The target is an adhesin domain-containing protein from Altibacter.

Target sequence: MTAQKILEKEWAATGMHSVILQSDVLYNVQIFSEEVNTISLLTTIEGETFENVLIEATEKAGVLHLSLGYSPFFIPENDKLAAHKVLGIEMVLRVPKDFSVSVQSALASVMAKGTFTHLEVALAQGDCEVFQFLGNATLQTLTGAIMVYAKQGVSGIATSQTGEVLNVLPANGDYKIHAESRTGTIQLLQTK

Starting binder sequence: MSEEERDALGLTPEERAERQEKIMKGINLADRILDDPERAGLTPEEFRAVFEEQFAELDRANGFGPSFRKLLRDVFEFKLQMREKELARAQ

Predicted starting complex, target first:
């Protein structure tokens, strides 16, 4: 059994409309749009050096900017037996309904659910999966798959340079998904 | 969970820790190249050439396998694309 640490942070949603999350150390991110009045972030860190993980948060012009990295004073245990290190970092982000959320990550896979003014996800090999979606979205991967289950009223445009694309959404609607990948598969589907 | 328990990639906790350390070395390399003010004017092709030269040294020091080299190259390519998009938005 490896050690785990759970870090919880909350921000008032008053005057806020967007969250931007940028990190190269995340493994998995889940994003929920819910009927709440707060922005909440739950971070699960596997490994015993979890106190060296730094979450930086700044609030400016209604936007909460979140970044995750290692503390600049962290001294790696390279000269010791390599046990009990940080093995993985996962996040669950909960935001008020109709918030905008942007996630950019070189390593993570993302799952999102709910209603967003704008959902932006940019990934490399990680997959992007969105459920019960209503709103606008810009989704891109390098090789990861993109799958969206959208509610009525959402239109979609999907392009993959070499991957397969299945898009059953109408070309026109009040809301629009733009999905693209270099080599990943893309599926834009309807939910009920 | 036991120390022998493997994750979805088939890795023990010790193997996951080693993988994470090597990933961070690759990310740090990408950032040093892409964020260097003296290289701000390079084209994407020139950035790729610089990365490959320095990545060869990192690979030699760490002994990456083929899948891992592809992972780190994809990380660099992703970060390069995000940099290019950011520059285009600043126009």
């Amino acid at each position: 059994m490896t050690a785990q640490k759970i870090l919880e942070k909350e921000w008032a949603a008053t005057g806020m409309h967007s969250v931007i999350l940028q990190s190269d150390v995340l493994y998995n991110v889940q994003i929920f749009s819910e009927e709440v009045n707060t922005i909440s972030l739950l971070t699960t860190i596997e490994g015993e050096t979890f106190e060296n993980v730094l979450i930086e948060a700044t609030e400016k012009a209604g936007v909460l900017h979140l970044s995750l990295g290692y503390s600049p004073f962290f001294i790696p245990e390279n000269d010791k037996l390599a046990a009990h290190k940080v093995l993985g970092i996962e996040m669950v982000l909960r935001v008020p309904k109709d918030f905008s959320v942007s996630v950019q990550s070189a390593l993570a896979s993302v799952m999102a659910k709910g209603t967003f003014t704008h959902l932006e996800v940019a990934l490399a090999q990680g997959d992007c999966e969105v459920f019960q979606f209503l709103g606008n979205a810009t989704l891109q991967t390098l090789t990861g798959a993109i799958m969206v289950y959208a509610k009525q009223g959402v239109s979609g445009i999907a392009t993959s340079q070499t991957g397969e694309v299945l898009n059953v959404l109408p070309a026109n609607g009040d809301y629009k998904i733009h999905a693209e990948s270099r080599t990943g598969t893309i599926q834009l589907l309807q939910t009920k | 969970m036991s120390e022998e328990e493997r994750d979805a990639l088939g890795l023990t906790p010790e193997e996951r820790a080693e993988r994470q350390e090597k990933i961070m070395k690759g990310i740090n390399l990408a950032d040093r190249i892409l964020d260097d003010p003296e290289r701000a004017g390079l084209t994407p092709e020139e950035f790729r050439a610089v990365f490959e030269e320095q990545f060869a040294e990192l690979d030699r020091a760490n002994g990456f396998g083929p899948s891992f080299r592809k992972l780190l190259r994809d990380v660099f390519e992703f970060k390069l694309q995000m940099r290019e998009k950011e520059l285009a938005r600043a126009q």

All structures and binding outcomes here are computed predictions, not measurements.

## Variant 1

How does F78W in the binder affect the predicted favourability of binding?

Result: It falls sharply. In the starting design, which is the first template for mutation, F78 on helix 4 lies against the target's Q104, S105, A106, A122, L123 and A124. The variant cannot be placed reliably on the target, suggesting that this patch fits a phenyl ring but not the larger indole.

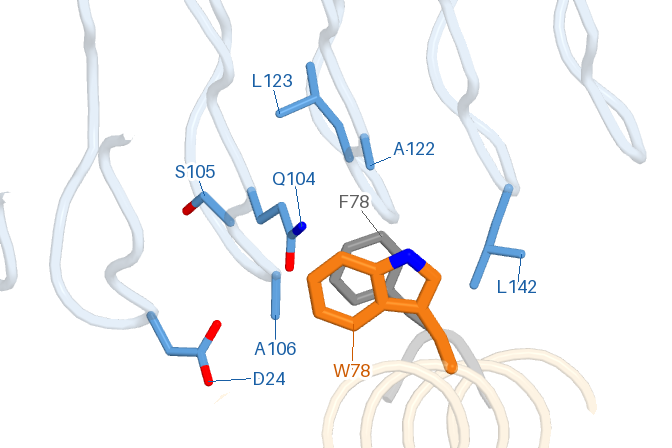
F78W near target Q104, A106 and A122, with the old side chain gray, the new one orange and target residues blue. Throughout, dashed lines are the polar contacts of just the one model drawn; the text follows the consensus of the predictions, so the two can differ.

## Variant 2

What is the impact of V75A on predicted binding strength?

Result: Strength decreases greatly. V75, on helix 4, only grazes target A106 and L107, yet alanine leaves the model without a dependable binding position. Valine may shield this nonpolar patch or support the binder's own packing.

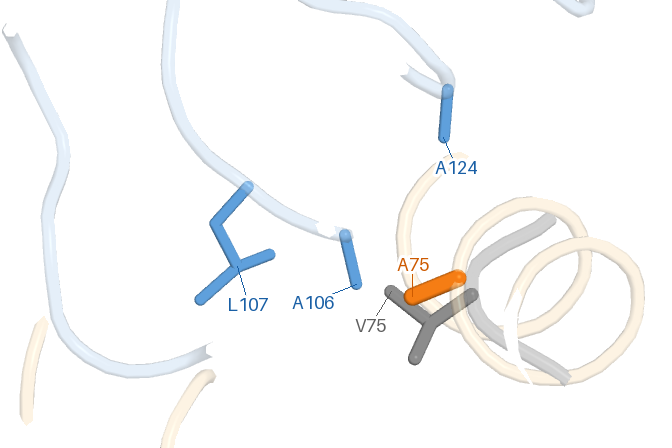
V75A beside target A106, L107 and A124.

## Variant 3

Would M1V leave the binder binding any differently from the template?

Result: No, predicted binding is essentially the same. Neither residue at the binder's N-terminus keeps contact with the target. A salt bridge appears between binder K85 and target E120, without evident benefit.

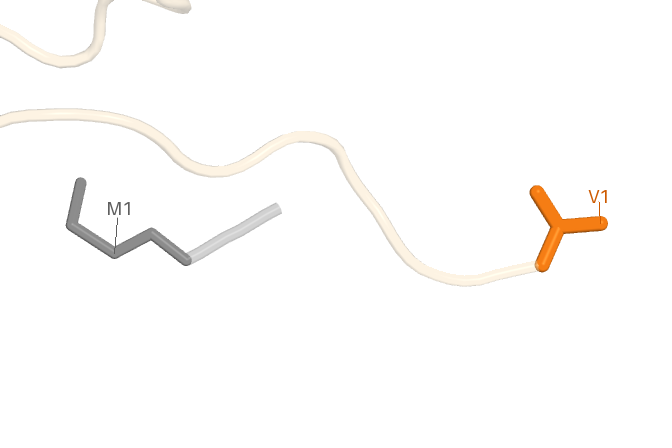
M1V, with the old binder overlaid on the new pose and no target residue near enough to draw.

## Variant 4

Does M24H make the association less stable?

Result: No, the modelled association becomes more stable. On helix 2, methionine rests against target V25 and Y70, while histidine keeps only Y70. Its polar ring may suit a partly exposed site beside tyrosine, but the contacts do not clearly explain the gain. Binder K85 again pairs with target E120, as it did without benefit in M1V. M24H joins the template.

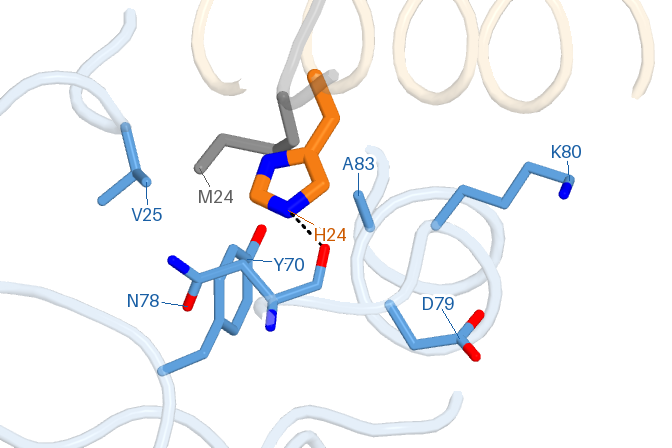
M24H with target V25, Y70 and neighbouring residues.

## Variant 5

How does N28A alter recognition of the target?

Result: Predicted recognition is about the same. N28, on helix 2, brushes target E77, and alanine makes no lasting contact, so the amide seems dispensable. Elsewhere, binder V75 settles against target A106 while binder I27 loses target L107. The template keeps N28.

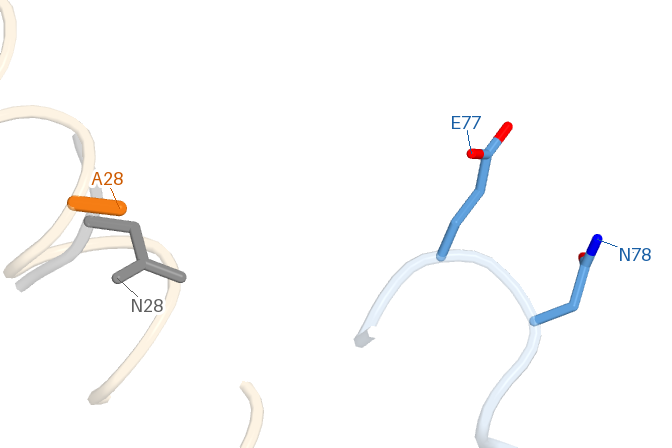
N28A near target E77 and N78.

## Variant 6

Would F78W be preferred over the template now that H24 is present?

Result: No, the template is predicted to bind far better. Phenylalanine still covers the target's Q104–A106 and A122–A124 stretches, and tryptophan again yields no trustworthy complex. The change on helix 2 apparently does nothing to accommodate a larger ring here.

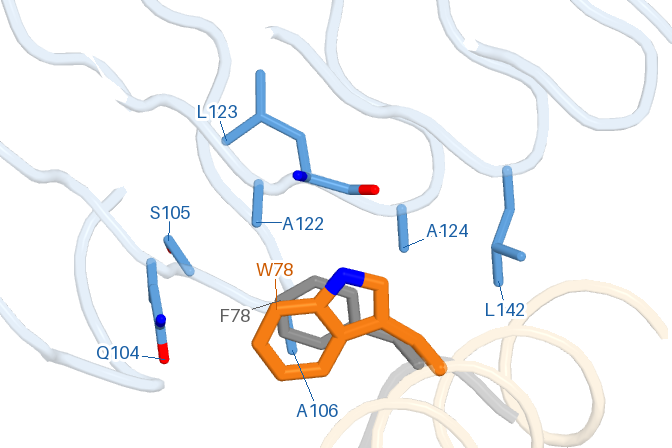
F78W against target Q104–A106, A122–A124 and L142.

## Variant 7

How does N28Q affect the predicted favourability of binding?

Result: It is essentially unaffected. Glutamine keeps the amide on a longer arm but loses the faint contact with target E77, and binder V75 again meets target A106. As with alanine, position 28 seems to contribute little, and the template stays as it is.

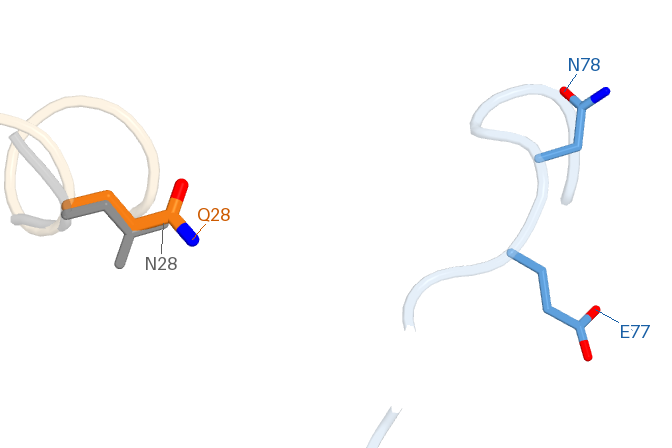
N28Q near target E77 and N78.

## Variant 8

What does P44M do to predicted binding strength?

Result: Strength drops steeply. P44, on helix 3, has no consistent contact with the target, so lost contacts cannot explain why the variant finds no reliable pose. Proline often favours the start of a helix, and it may help set the binder's shape here.

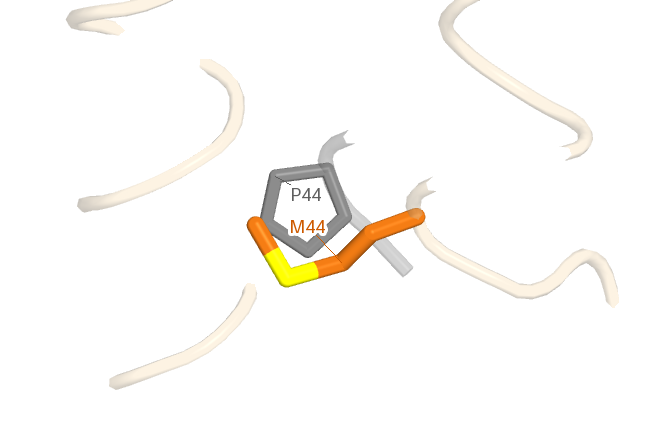
P44M overlaid on the earlier design's pose, with no target residue near enough to draw.

## Variant 9

Would K25D change how the binder binds compared with the template?

Result: Yes, it is predicted to bind much more weakly. K25, on helix 2, sits near the similarly charged target K80, so reversing its charge might seem helpful. Instead, the binder's placement becomes uncertain. The contacts do not account for this, though aspartate is a poor helix former and may unsettle helix 2.

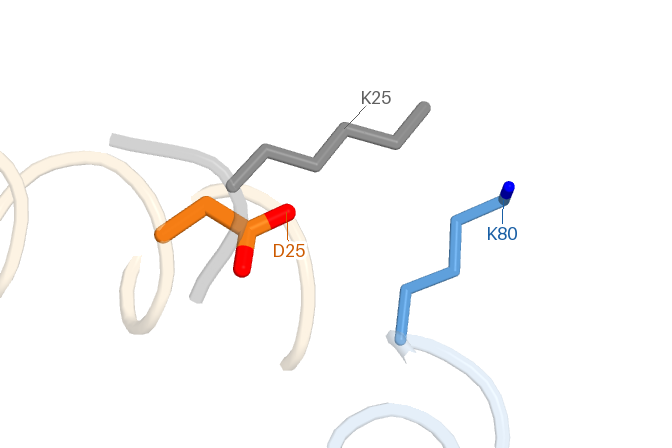
K25D overlaid on the earlier design's pose, near target K80.

## Variant 10

Does D74N destabilise the association?

Result: Yes, the modelled association becomes far less stable. D74, on helix 4, lies against target Q125 and hydrogen-bonds to it. Asparagine loses both interactions and only skims target A124, L142 and T143, while binder E77 loses its packing against target R182. Because the two side chains are similar in size, the carboxylate's charge or its ability to accept hydrogen bonds probably matters.

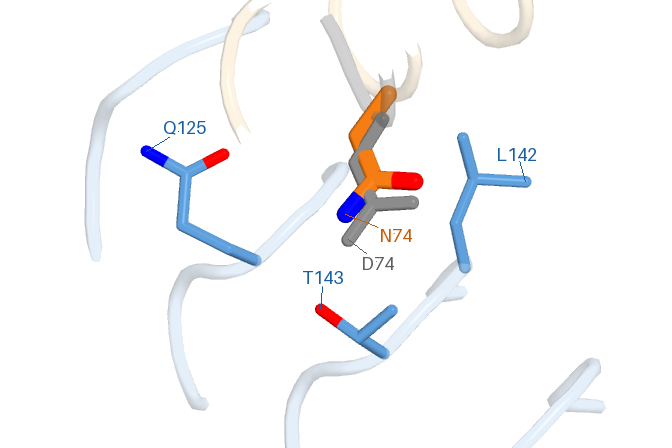
D74N among target Q125, L142 and T143.

## Variant 11

How do R16M, E18R and N28Q together alter recognition of the target?

Result: Predicted recognition improves. All three lie on helix 2. R16 forms a salt bridge with target E46 and rests on target L87, whereas methionine retains only a light touch on L87. Neither R18 nor Q28 holds a target contact, and binder V75 closes against target A106.

N28Q alone gave that same V75 contact without a gain, which points to the other mutations or the combination. Neither R16M nor E18R is tested alone, and the contacts leave the improvement unexplained. All three enter the template.

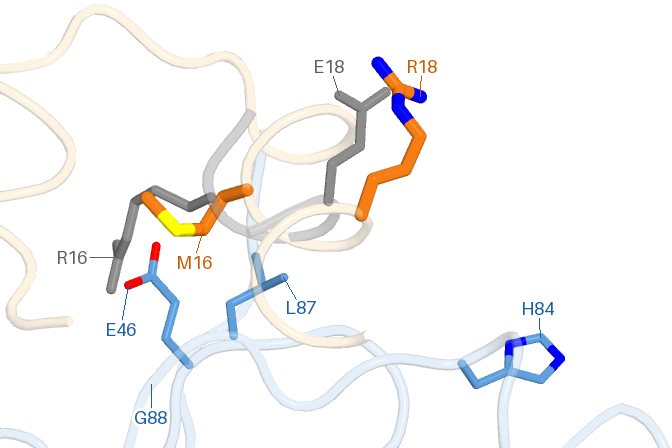
R16M and E18R with target E46, H84, L87 and G88.

## Variant 12

Would D74Y be preferred over the template for engaging the target?

Result: No, predicted binding strongly favours the template. Tyrosine spreads over target Q125, L142 and T143 but gives up aspartate's hydrogen bond to Q125. A salt bridge between binder E21 and target K85 also disappears. Together with D74N, this suggests that extra packing cannot replace a well-placed carboxylate.

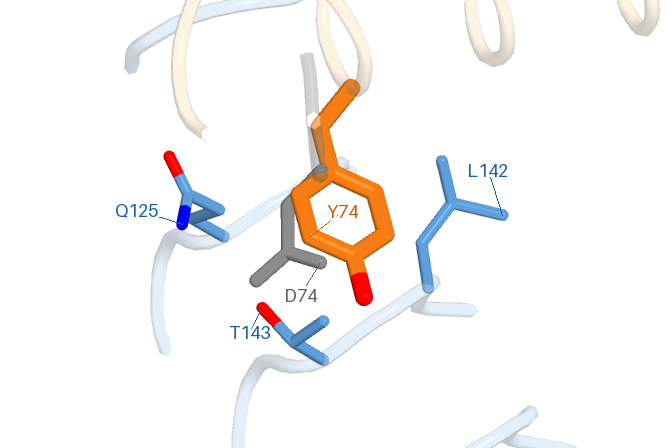
D74Y among target Q125, L142 and T143.

## Variant 13

How is the computed favourability of binding affected by M82R?

Result: It goes down markedly. M82, on helix 4, nestles against target Q104 and A122. Arginine turns instead toward target Q22 and forms a salt bridge with target D24. Helix 2 also loses contacts: binder A17 and E21 with target K85, and binder I27 with target D24. The new charge pair seems a poor trade for methionine's nonpolar fit.

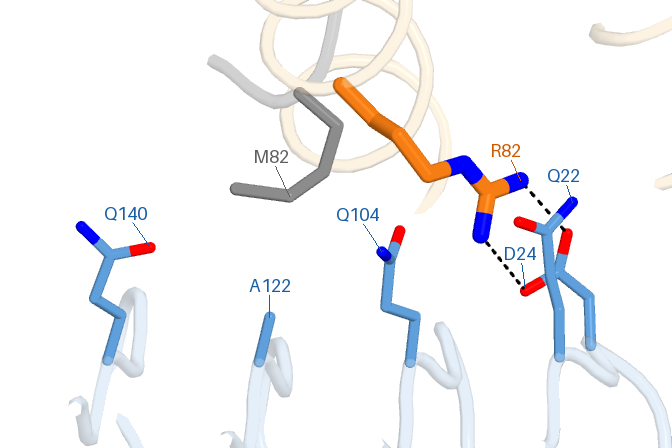
M82R with target Q22, D24, Q104, A122 and Q140.

## Variant 14

What is the impact of Q81W on predicted binding strength?

Result: Strength increases. Glutamine, on helix 4, scarcely reaches target L142 and R182, while tryptophan lies across Q140, T141, L142, E180 and R182. The broad indole probably covers underused surface, including leucine and the nonpolar portions of the longer polar side chains. Q81W is carried into the template.

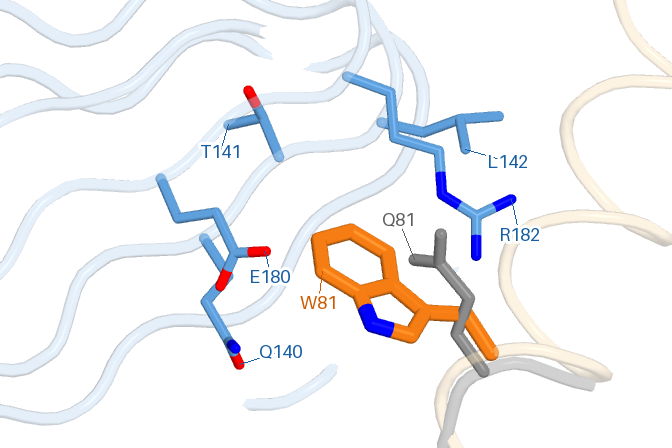
Q81W against target Q140, T141, L142, E180 and R182.

## Variant 15

Would I23T leave the binder binding any differently from the template?

Result: No, the prediction barely changes. Both side chains meet target L107 from helix 2, and binder K85 gains packing against target Q140. Threonine is branched like isoleucine and may keep enough of its shape to serve. The template retains I23.

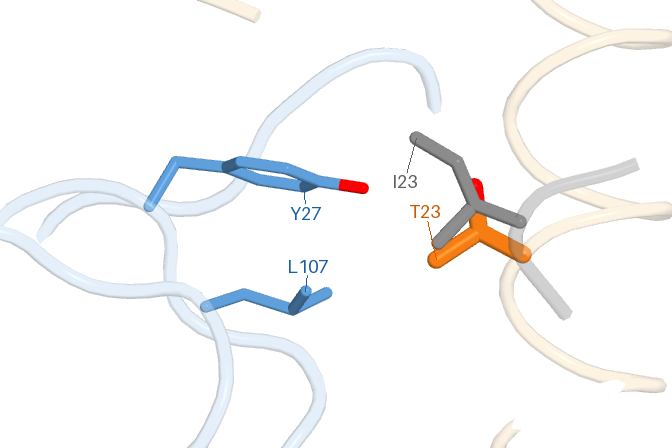
I23T beside target Y27 and L107.

## Variant 16

Does E21N make the association less stable?

Result: No, modelled stability is about the same. In this template, E21 on helix 2 has no persistent target contact, so its earlier salt bridge with target K85 appears inessential. Asparagine lightly touches target P76 and A82, and binder H24 also reaches P76. These additions bring no clear gain, and E21 stays.

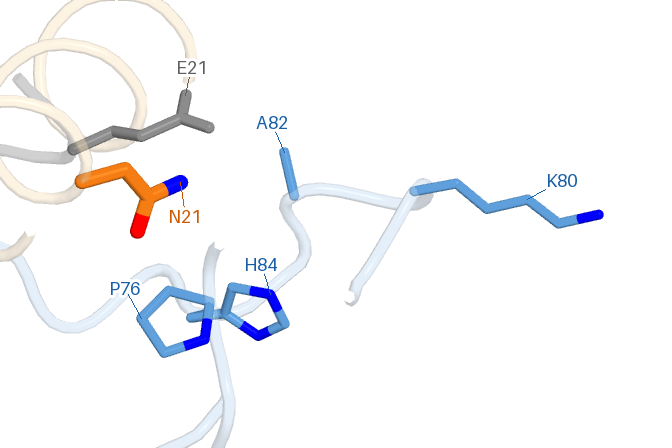
E21N near target P76, K80, A82 and H84.

## Variant 17

How do I23F, D74E and F78I together alter recognition of the target?

Result: Predicted recognition worsens severely, and no convincing complex emerges. I23F puts a bulkier residue by target L107. D74E lengthens the side chain that bonds to target Q125 and now also meets L142. F78I removes the ring lying between target Q104 and A124. Earlier variants make positions 74 and 78 plausible causes, but no single mutation can be blamed.

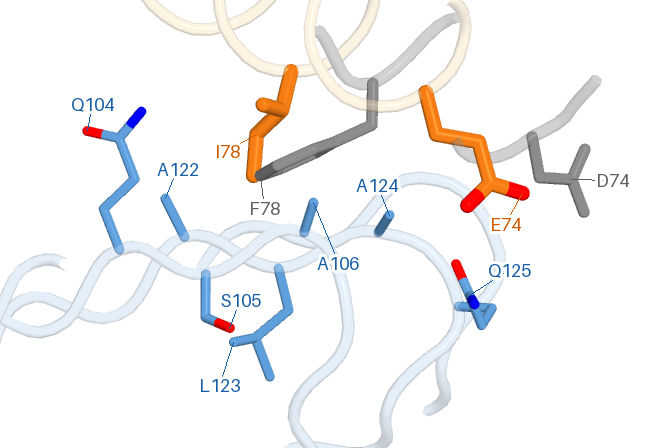
F78I and D74E with target Q104–A106 and A122–Q125.

## Variant 18

Would H24L be preferred over the template for engaging the target?

Result: No, neither is predicted to bind better. H24 has no stable target contact in this template, and leucine restores packing against target Y70 to little effect. Touching Y70 therefore seems insufficient to explain the earlier gain from M24H. The template keeps histidine.

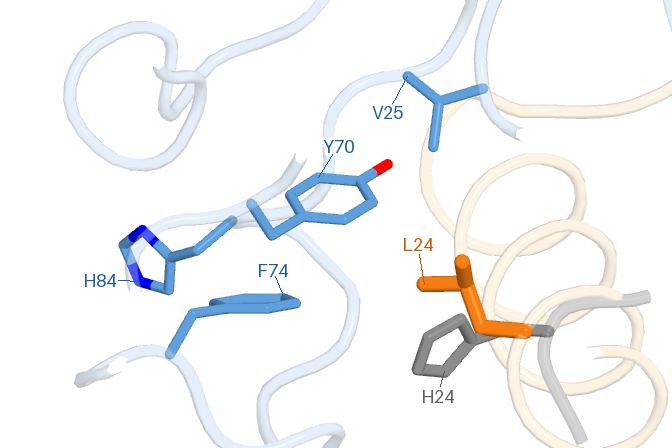
H24L with target V25, Y70, F74 and H84.

## What the predictions favour

The best design overall is variant 14, carrying R16M, E18R, M24H, N28Q and Q81W. It is predicted to bind far better than the starting design, with a confidently modelled interface.

Final binder sequence: MSEEERDALGLTPEEMARRQEKIHKGIQLADRILDDPERAGLTPEEFRAVFEEQFAELDRANGFGPSFRKLLRDVFEFKLWMREKELARAQ

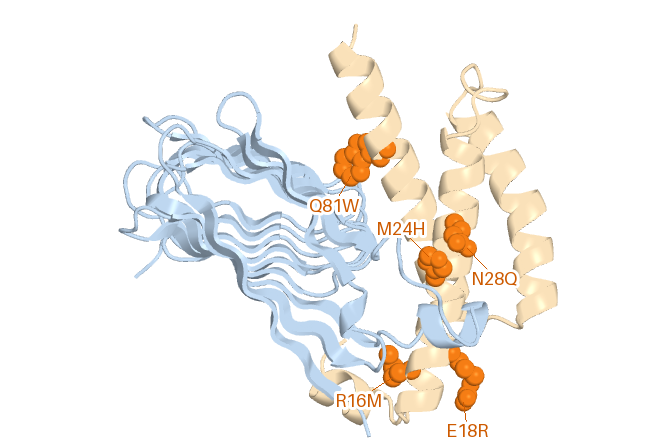
The final complex, with the target pale blue, the binder pale orange and side chains that differ from the start as orange spheres.

Binder helix 4 carries the core of the interface. The predictions favour phenylalanine at 78 against target Q104–A106 and A122–A124, valine at 75 by A106, and flexible, nonpolar methionine at 82 by Q104 and A122. They also favour aspartate at 74 to hydrogen-bond with target Q125, and a broad aromatic side chain at 81 over target Q140–L142, E180 and R182. Binder E77, K79 and K85 form salt bridges with target R182, D24 and E120 respectively, though no variant mutates them.

Helix 2 adds packing against target L107 through I23 and I27, and hydrogen bonds from Q20 to target Y27 and the L87 backbone. Binder R6 on helix 1 now pairs with target E46. Positions 1, 21, 23 and 28 tolerate the single substitutions tried, and histidine and leucine fare alike at 24.

The predictions argue against enlarging F78, shrinking V75, replacing D74 with an amide or aromatic residue, or putting arginine at 82. They also favour keeping K25 and P44, even though neither makes an obviously helpful contact with the target.